Client: How can a nanobody grip a site that mixes hydrophobic helix side chains with polar groups and exposed loop backbone? My target is a stress responsive alpha-beta barrel domain-containing protein from Bacillota.

Target: MIKHIVAWNFKEEISQEENCNNAKKVKEELEGLKAKIKEIRTIEVIIEPLKSGSFDVVLVSEFDSVETLQAYQIHEEHLRVSSFVGSVLRNRKCIDYEI

Starting nanobody: QVQLVESGGGLVQPGGSLRLSCAASGFTSEEYEKALLGWFRQAPGQGLEAVAAIRWNGGSAYYADSVKGRFTISRDNSKNTLYLQMNSLRAEDTAVYYCAAVGYYDDDSGGLDVYWGQGTLVTVSS

Backbone model:
Amino acid sequence: MIKHIVAWNFKEEISQEENCNNAKKVKEELEGLKAKIKEIRTIEVIIEPLKSGSFDVVLVSEFDSVETLQAYQIHEEHLRVSSFVGSVLRNRKCIDYEI
Amino acid sequence: QVQLVESGGGLVQPGGSLRLSCAASGFTSEEYEKALLGWFRQAPGQGLEAVAAIRWNGGSAYYADSVKGRFTISRDNSKNTLYLQMNSLRAEDTAVYYCAAVGYYDDDSGGLDVYWGQGTLVTVSS
């Protein structure tokens, strides 16, 4: 089983109120992929992480294998949502590991 | 800069075979390790569908259910070329096929970058 964890920061030029609204939309869109992409085992977006950490938005997801993670990454619905995420967030970091 | 050039499309009868090629260039070492290379298709009046993908540096291949057992994605690292072998072709495989590179090409990006080739037409008809 593969754990896929992605983290982002807010863009500096976007207001705090707008960043809050964008984070809610990012959560809605990414978590909504669960219904559209059969390969997703679990998916959760955290938009209020503890301030002791370095990131503003975090995705935590699980896949059965590298093959199902690849299917998710290239899926046309994921590509559309990722374009929106890129328009409102920055500094994407990703950790993938086997459990 | 990343450049993707498709070739090998054409007209073929049902049950026939065709091999698509995608010449890839302009990747950094980091882009090679992180990118997925893949094939997408768009049939007339339909949305875009992901067909097959493979990581540039190895790993397992992904296939859409509609093509499993009939299509094979592969690569030739000496030529930086991605292939799609299409066997047992059916009329519903008729589409423009696009090569794509999906990955991170800018550390400061919030999303995945996708680079597209121009497409190659595959027509399956009797």

Consultant: It has to cover the greasy patches while replacing the hydrogen bonds that polar groups make with water. All structures and binding effects here are computed, with no experiment behind them. Numbering is sequential along each chain, not an antibody scheme. Each candidate is compared with its parent, the best design so far.

Client: After I54T, how well does the nanobody bind?

Consultant: About as well as before, by prediction, so the parent stays. Neither isoleucine nor threonine at this CDR2 position keeps a lasting contact with the target.

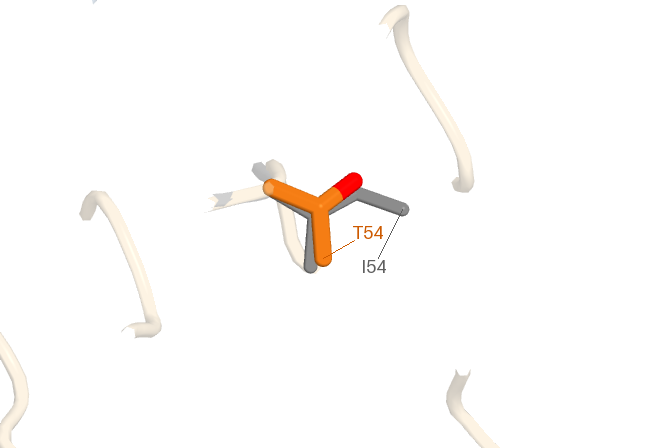
I54T is shown with the old side chain gray and the new orange; target residues, blue in other close-ups, are too distant to draw. The close-ups each come from a single predicted structure, whose polar contacts are dashed; the text follows the consensus of the predictions, so the two can differ.

Client: Is A53I a tighter or looser binder than the parent?

Consultant: Looser, the model predicts. A53 in CDR2 rests against target I74, and the isoleucine candidate cannot be placed reliably. There may be room for only a small side chain.

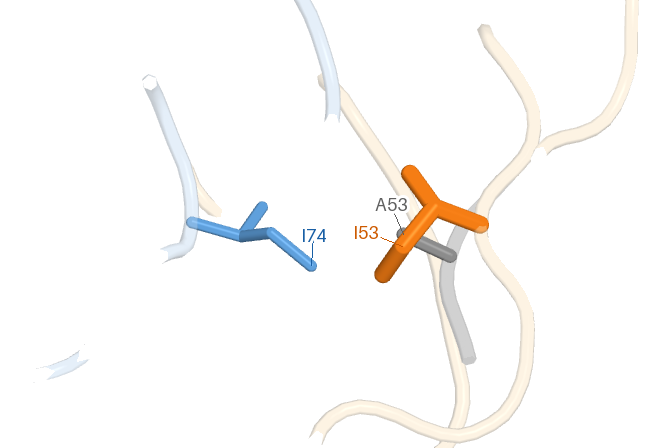
A53I is shown with target I74.

Client: What's S60L likely to do to binding?

Consultant: Little change is expected, so serine stays. In CDR2 it lies against target E67 and hydrogen-bonds to it, whereas leucine only grazes target Q70. That bond seems dispensable in this parent.

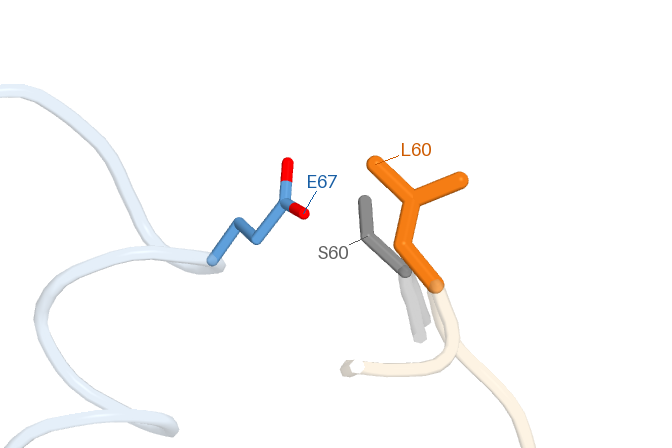
S60L is shown with target E67.

Client: How does binding fare after L36Q?

Consultant: It is predicted to improve, and this candidate becomes the parent. L36 in CDR1 sits against target Q70 and Q73. Glutamine contacts target Q70 and I74 and hydrogen-bonds to Q70. Pairing amide with amide plausibly outweighs two losses elsewhere: binder A50's contact with target I74, and binder R55's hydrogen bond to target Q73.

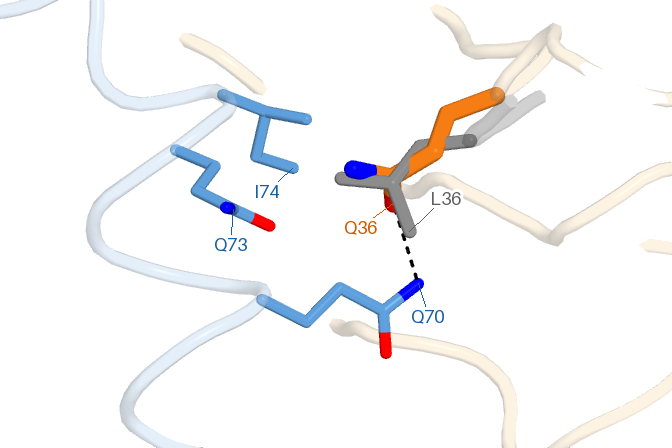
L36Q is shown with target Q70, Q73 and I74.

Client: Does D107Y make that parent tighter or looser?

Consultant: Looser, as modelled. D107 in CDR3 only brushes target R92 and K93, and tyrosine only brushes target N91. Binder G110 even gains a backbone hydrogen bond with target L89, so the contacts don't explain the decline.

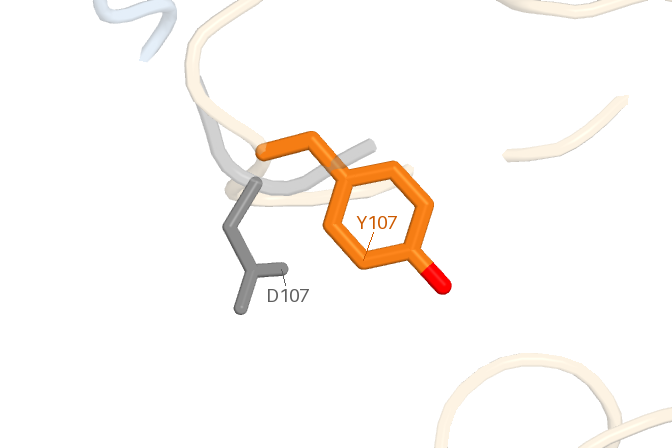
D107Y is shown with no target residue near enough to draw.

Client: What should I expect from G110S?

Consultant: Weaker predicted binding. The backbone of G110 in CDR3 hydrogen-bonds to target W8. Serine keeps that bond, nestles against target L89 and R90, and bonds to the target backbone from L89 through R92. However, binder D108 and S109 lose their backbone bonds to target N91 and R92, respectively. The new bonds apparently don't make up for that pairing.

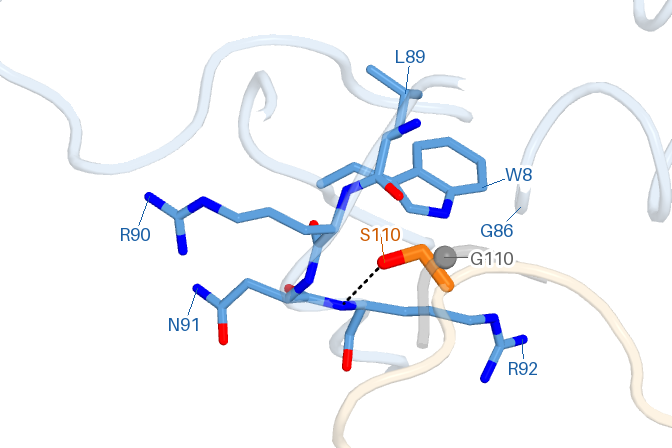
G110S is shown with target W8, G86 and L89 through R92.

Client: How well does it bind with G111I?

Consultant: Far less well, the prediction says. G111 in CDR3 lightly touches target S82 and G86, and the isoleucine candidate has no dependable placement. Glycine may allow a close approach or a backbone turn that a branched residue cannot.

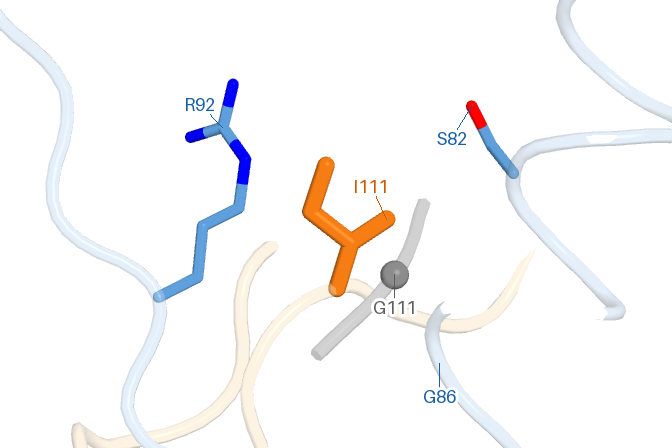
G111I is shown with target S82, G86 and R92.

Client: Is G110D tighter or looser than the parent?

Consultant: Much looser, by prediction. Aspartate leans on target G86, but the bond to target W8 goes, as does binder D108's backbone bond with target N91. Binder R55 regains its bond to target Q73, evidently too little compensation. A charged side chain may disturb how CDR3 seats.

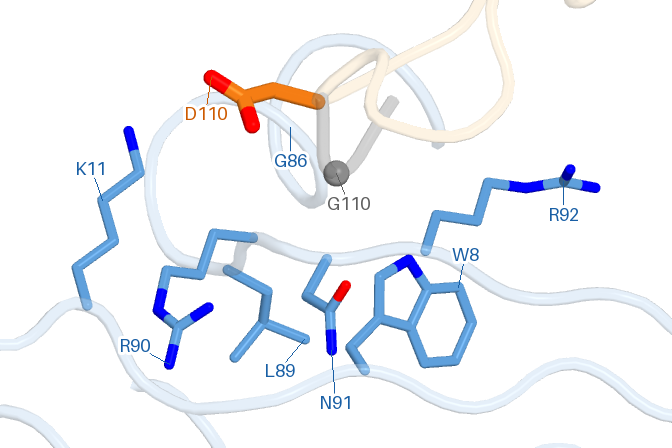
G110D is shown with target W8, K11, G86 and L89 through R92.

Client: What's Y62V likely to do?

Consultant: It is expected to enhance binding, making L36Q/Y62V the parent. Y62 in CDR2 lies against target A71 and I74, while valine meets target E67, Q70 and A71. A compact nonpolar group may fit this helix better, touching the alanine and the carbon portions of its polar neighbours.

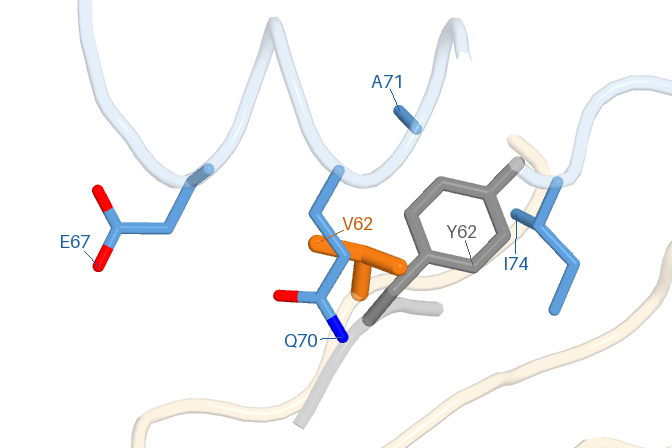
Y62V is shown with target E67, Q70, A71 and I74.

Client: After S109T, how well does it bind?

Consultant: Far less well in the model. S109 in CDR3 pairs backbone to backbone with target R92. Threonine loses that bond and merely skims target G86 and L89 through R92. Both residues carry a hydroxyl, so the extra methyl probably hinders the pairing.

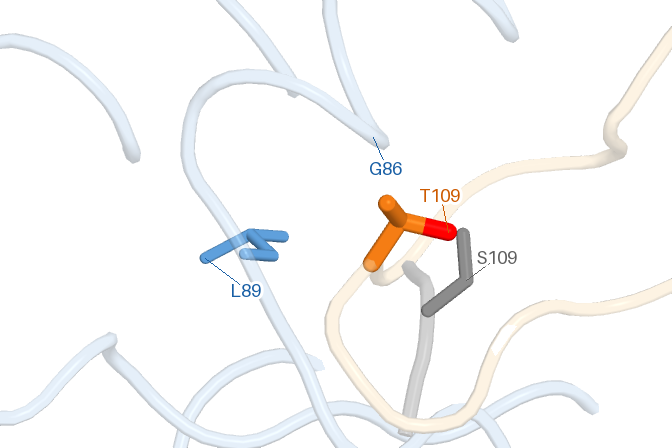
S109T is shown with target G86 and L89.

Client: On the L36Q/Y62V parent, is G110D tighter or looser?

Consultant: Again predicted to be much looser. Here glycine's backbone bonds to target W8 and L89, while aspartate only grazes target G86 and L89. Binder D108 and S109 both lose their backbone pairing. New hydrogen bonds, from binder Q36 to target Q73 and binder Y104 to target S82, don't rescue the candidate.

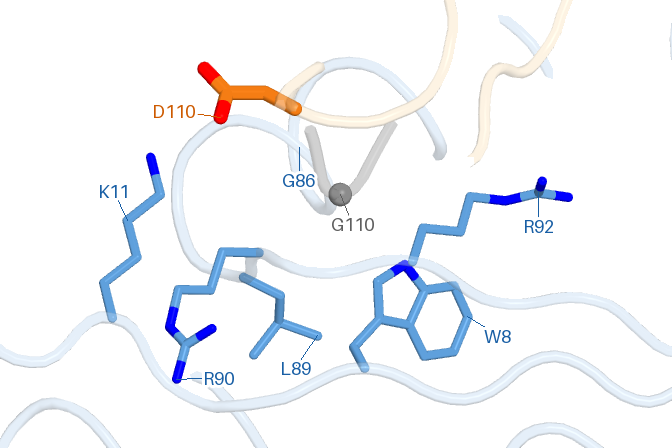
G110D is shown with target W8, K11, G86, L89, R90 and R92.

Client: What is the likely effect of D108T?

Consultant: Diminished binding, as computed. This CDR3 position loses its backbone bond with target N91, leaving faint contact with target R90 and N91. Even when the backbone makes the bond, the side chain may help set its geometry.

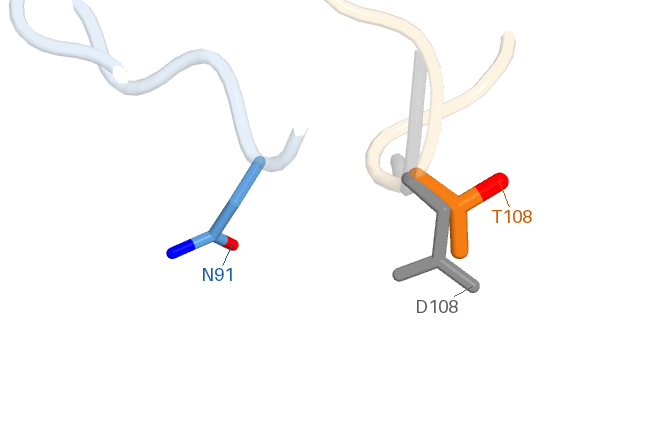
D108T is shown with target N91.

Client: How does binding look after G111P?

Consultant: Far weaker, by prediction. Glycine's light contact with target S82 and G86 gives way to a complex too uncertain to interpret. Proline restricts the backbone and, like isoleucine, adds bulk, so both results suggest a need for glycine's smallness or flexibility.

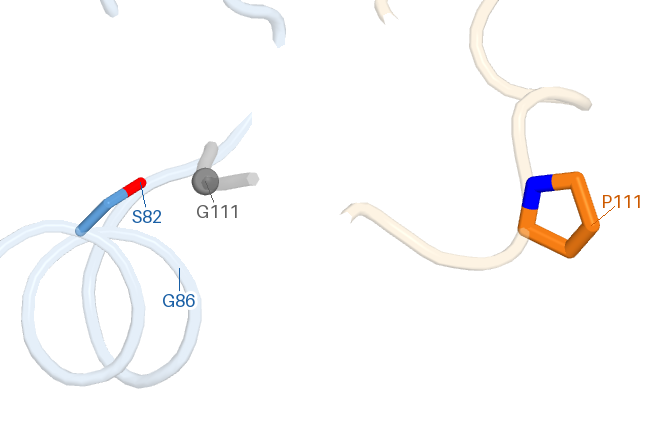
G111P is overlaid on the parent's pose, with target S82 and G86.

Client: Does V62H tighten or loosen binding?

Consultant: It is predicted to loosen it. Of valine's target partners E67, Q70 and A71, histidine keeps only A71. Binder S60 loses its hold on target E67, and binder Q36's hydrogen bond shifts to the backbone of target Q70. Together with tyrosine, this suggests that rings fit less well here.

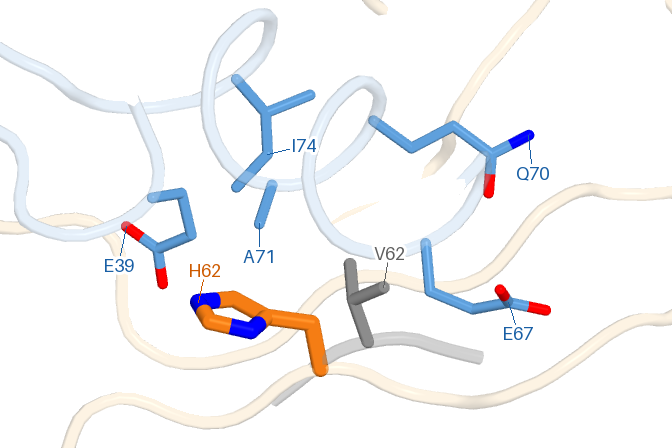
V62H is shown with target E39, E67, Q70, A71 and I74.

Client: What's G110K likely to do?

Consultant: Sharply reduce predicted binding. The parent's glycine bonds to target W8 and L89, but the lysine candidate yields no trustworthy arrangement. With serine and aspartate also disfavoured, the trouble seems to be having a side chain, whatever its charge.

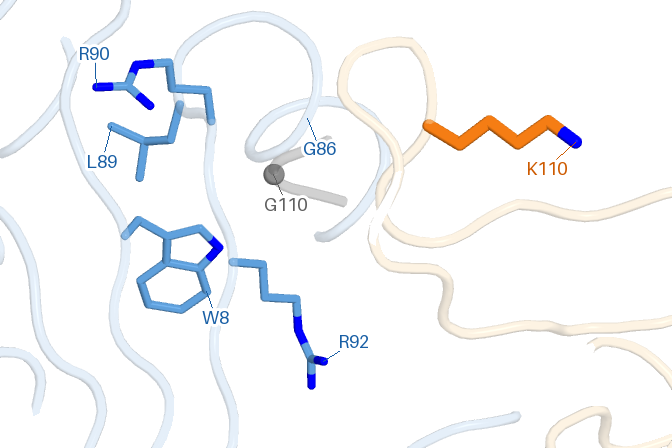
G110K is overlaid on the parent's pose, with target W8, G86, L89, R90 and R92.

Client: How well does it bind after Y104L?

Consultant: Far less well, the model indicates. Y104 in CDR3 rests on target R92, while leucine finds no stable partner. Binder V62 also loses target A71, and binder framework W116 loses target L79. An aromatic face suits arginine and may help position the wider interface.

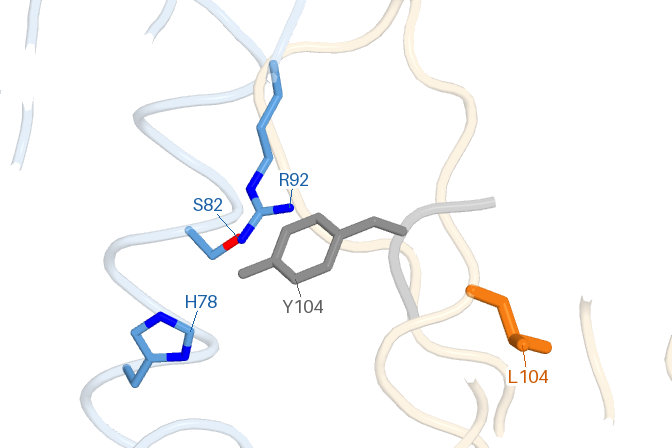
Y104L is shown with target H78, S82 and R92.

Client: Which design comes out best overall?

Consultant: L36Q/Y62V. With these substitutions it is predicted to bind far better than the start, though confidence in the modelled interface is moderate.

Final nanobody: QVQLVESGGGLVQPGGSLRLSCAASGFTSEEYEKAQLGWFRQAPGQGLEAVAAIRWNGGSAVYADSVKGRFTISRDNSKNTLYLQMNSLRAEDTAVYYCAAVGYYDDDSGGLDVYWGQGTLVTVSS

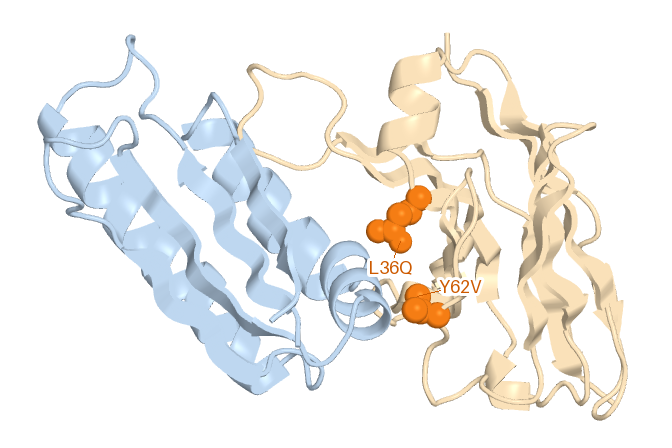
The whole final complex is shown with the target pale blue, the binder pale orange and the L36Q/Y62V side chains as orange spheres.

Client: So what does this target want from a binder?

Consultant: Along the target helix from E67 to I74, the predictions favour an amide at binder 36 to meet target Q70, compact valine at binder 62 and small alanine at binder 53. In the model, binder F40, V102, L112 and W116 cover the patch around target I74 and L79, and binder D65 forms a salt bridge with target K38, though no candidate tests these.

In CDR3, the predictions favour aromatic Y104 against target R92, D108 and S109 pairing with the target's loop backbone, and glycines at 110 and 111. They disfavour bulk at binder 53, rings at 62, tyrosine at 107, threonine at 108 or 109, and trading backbone pairing for extra side-chain contacts.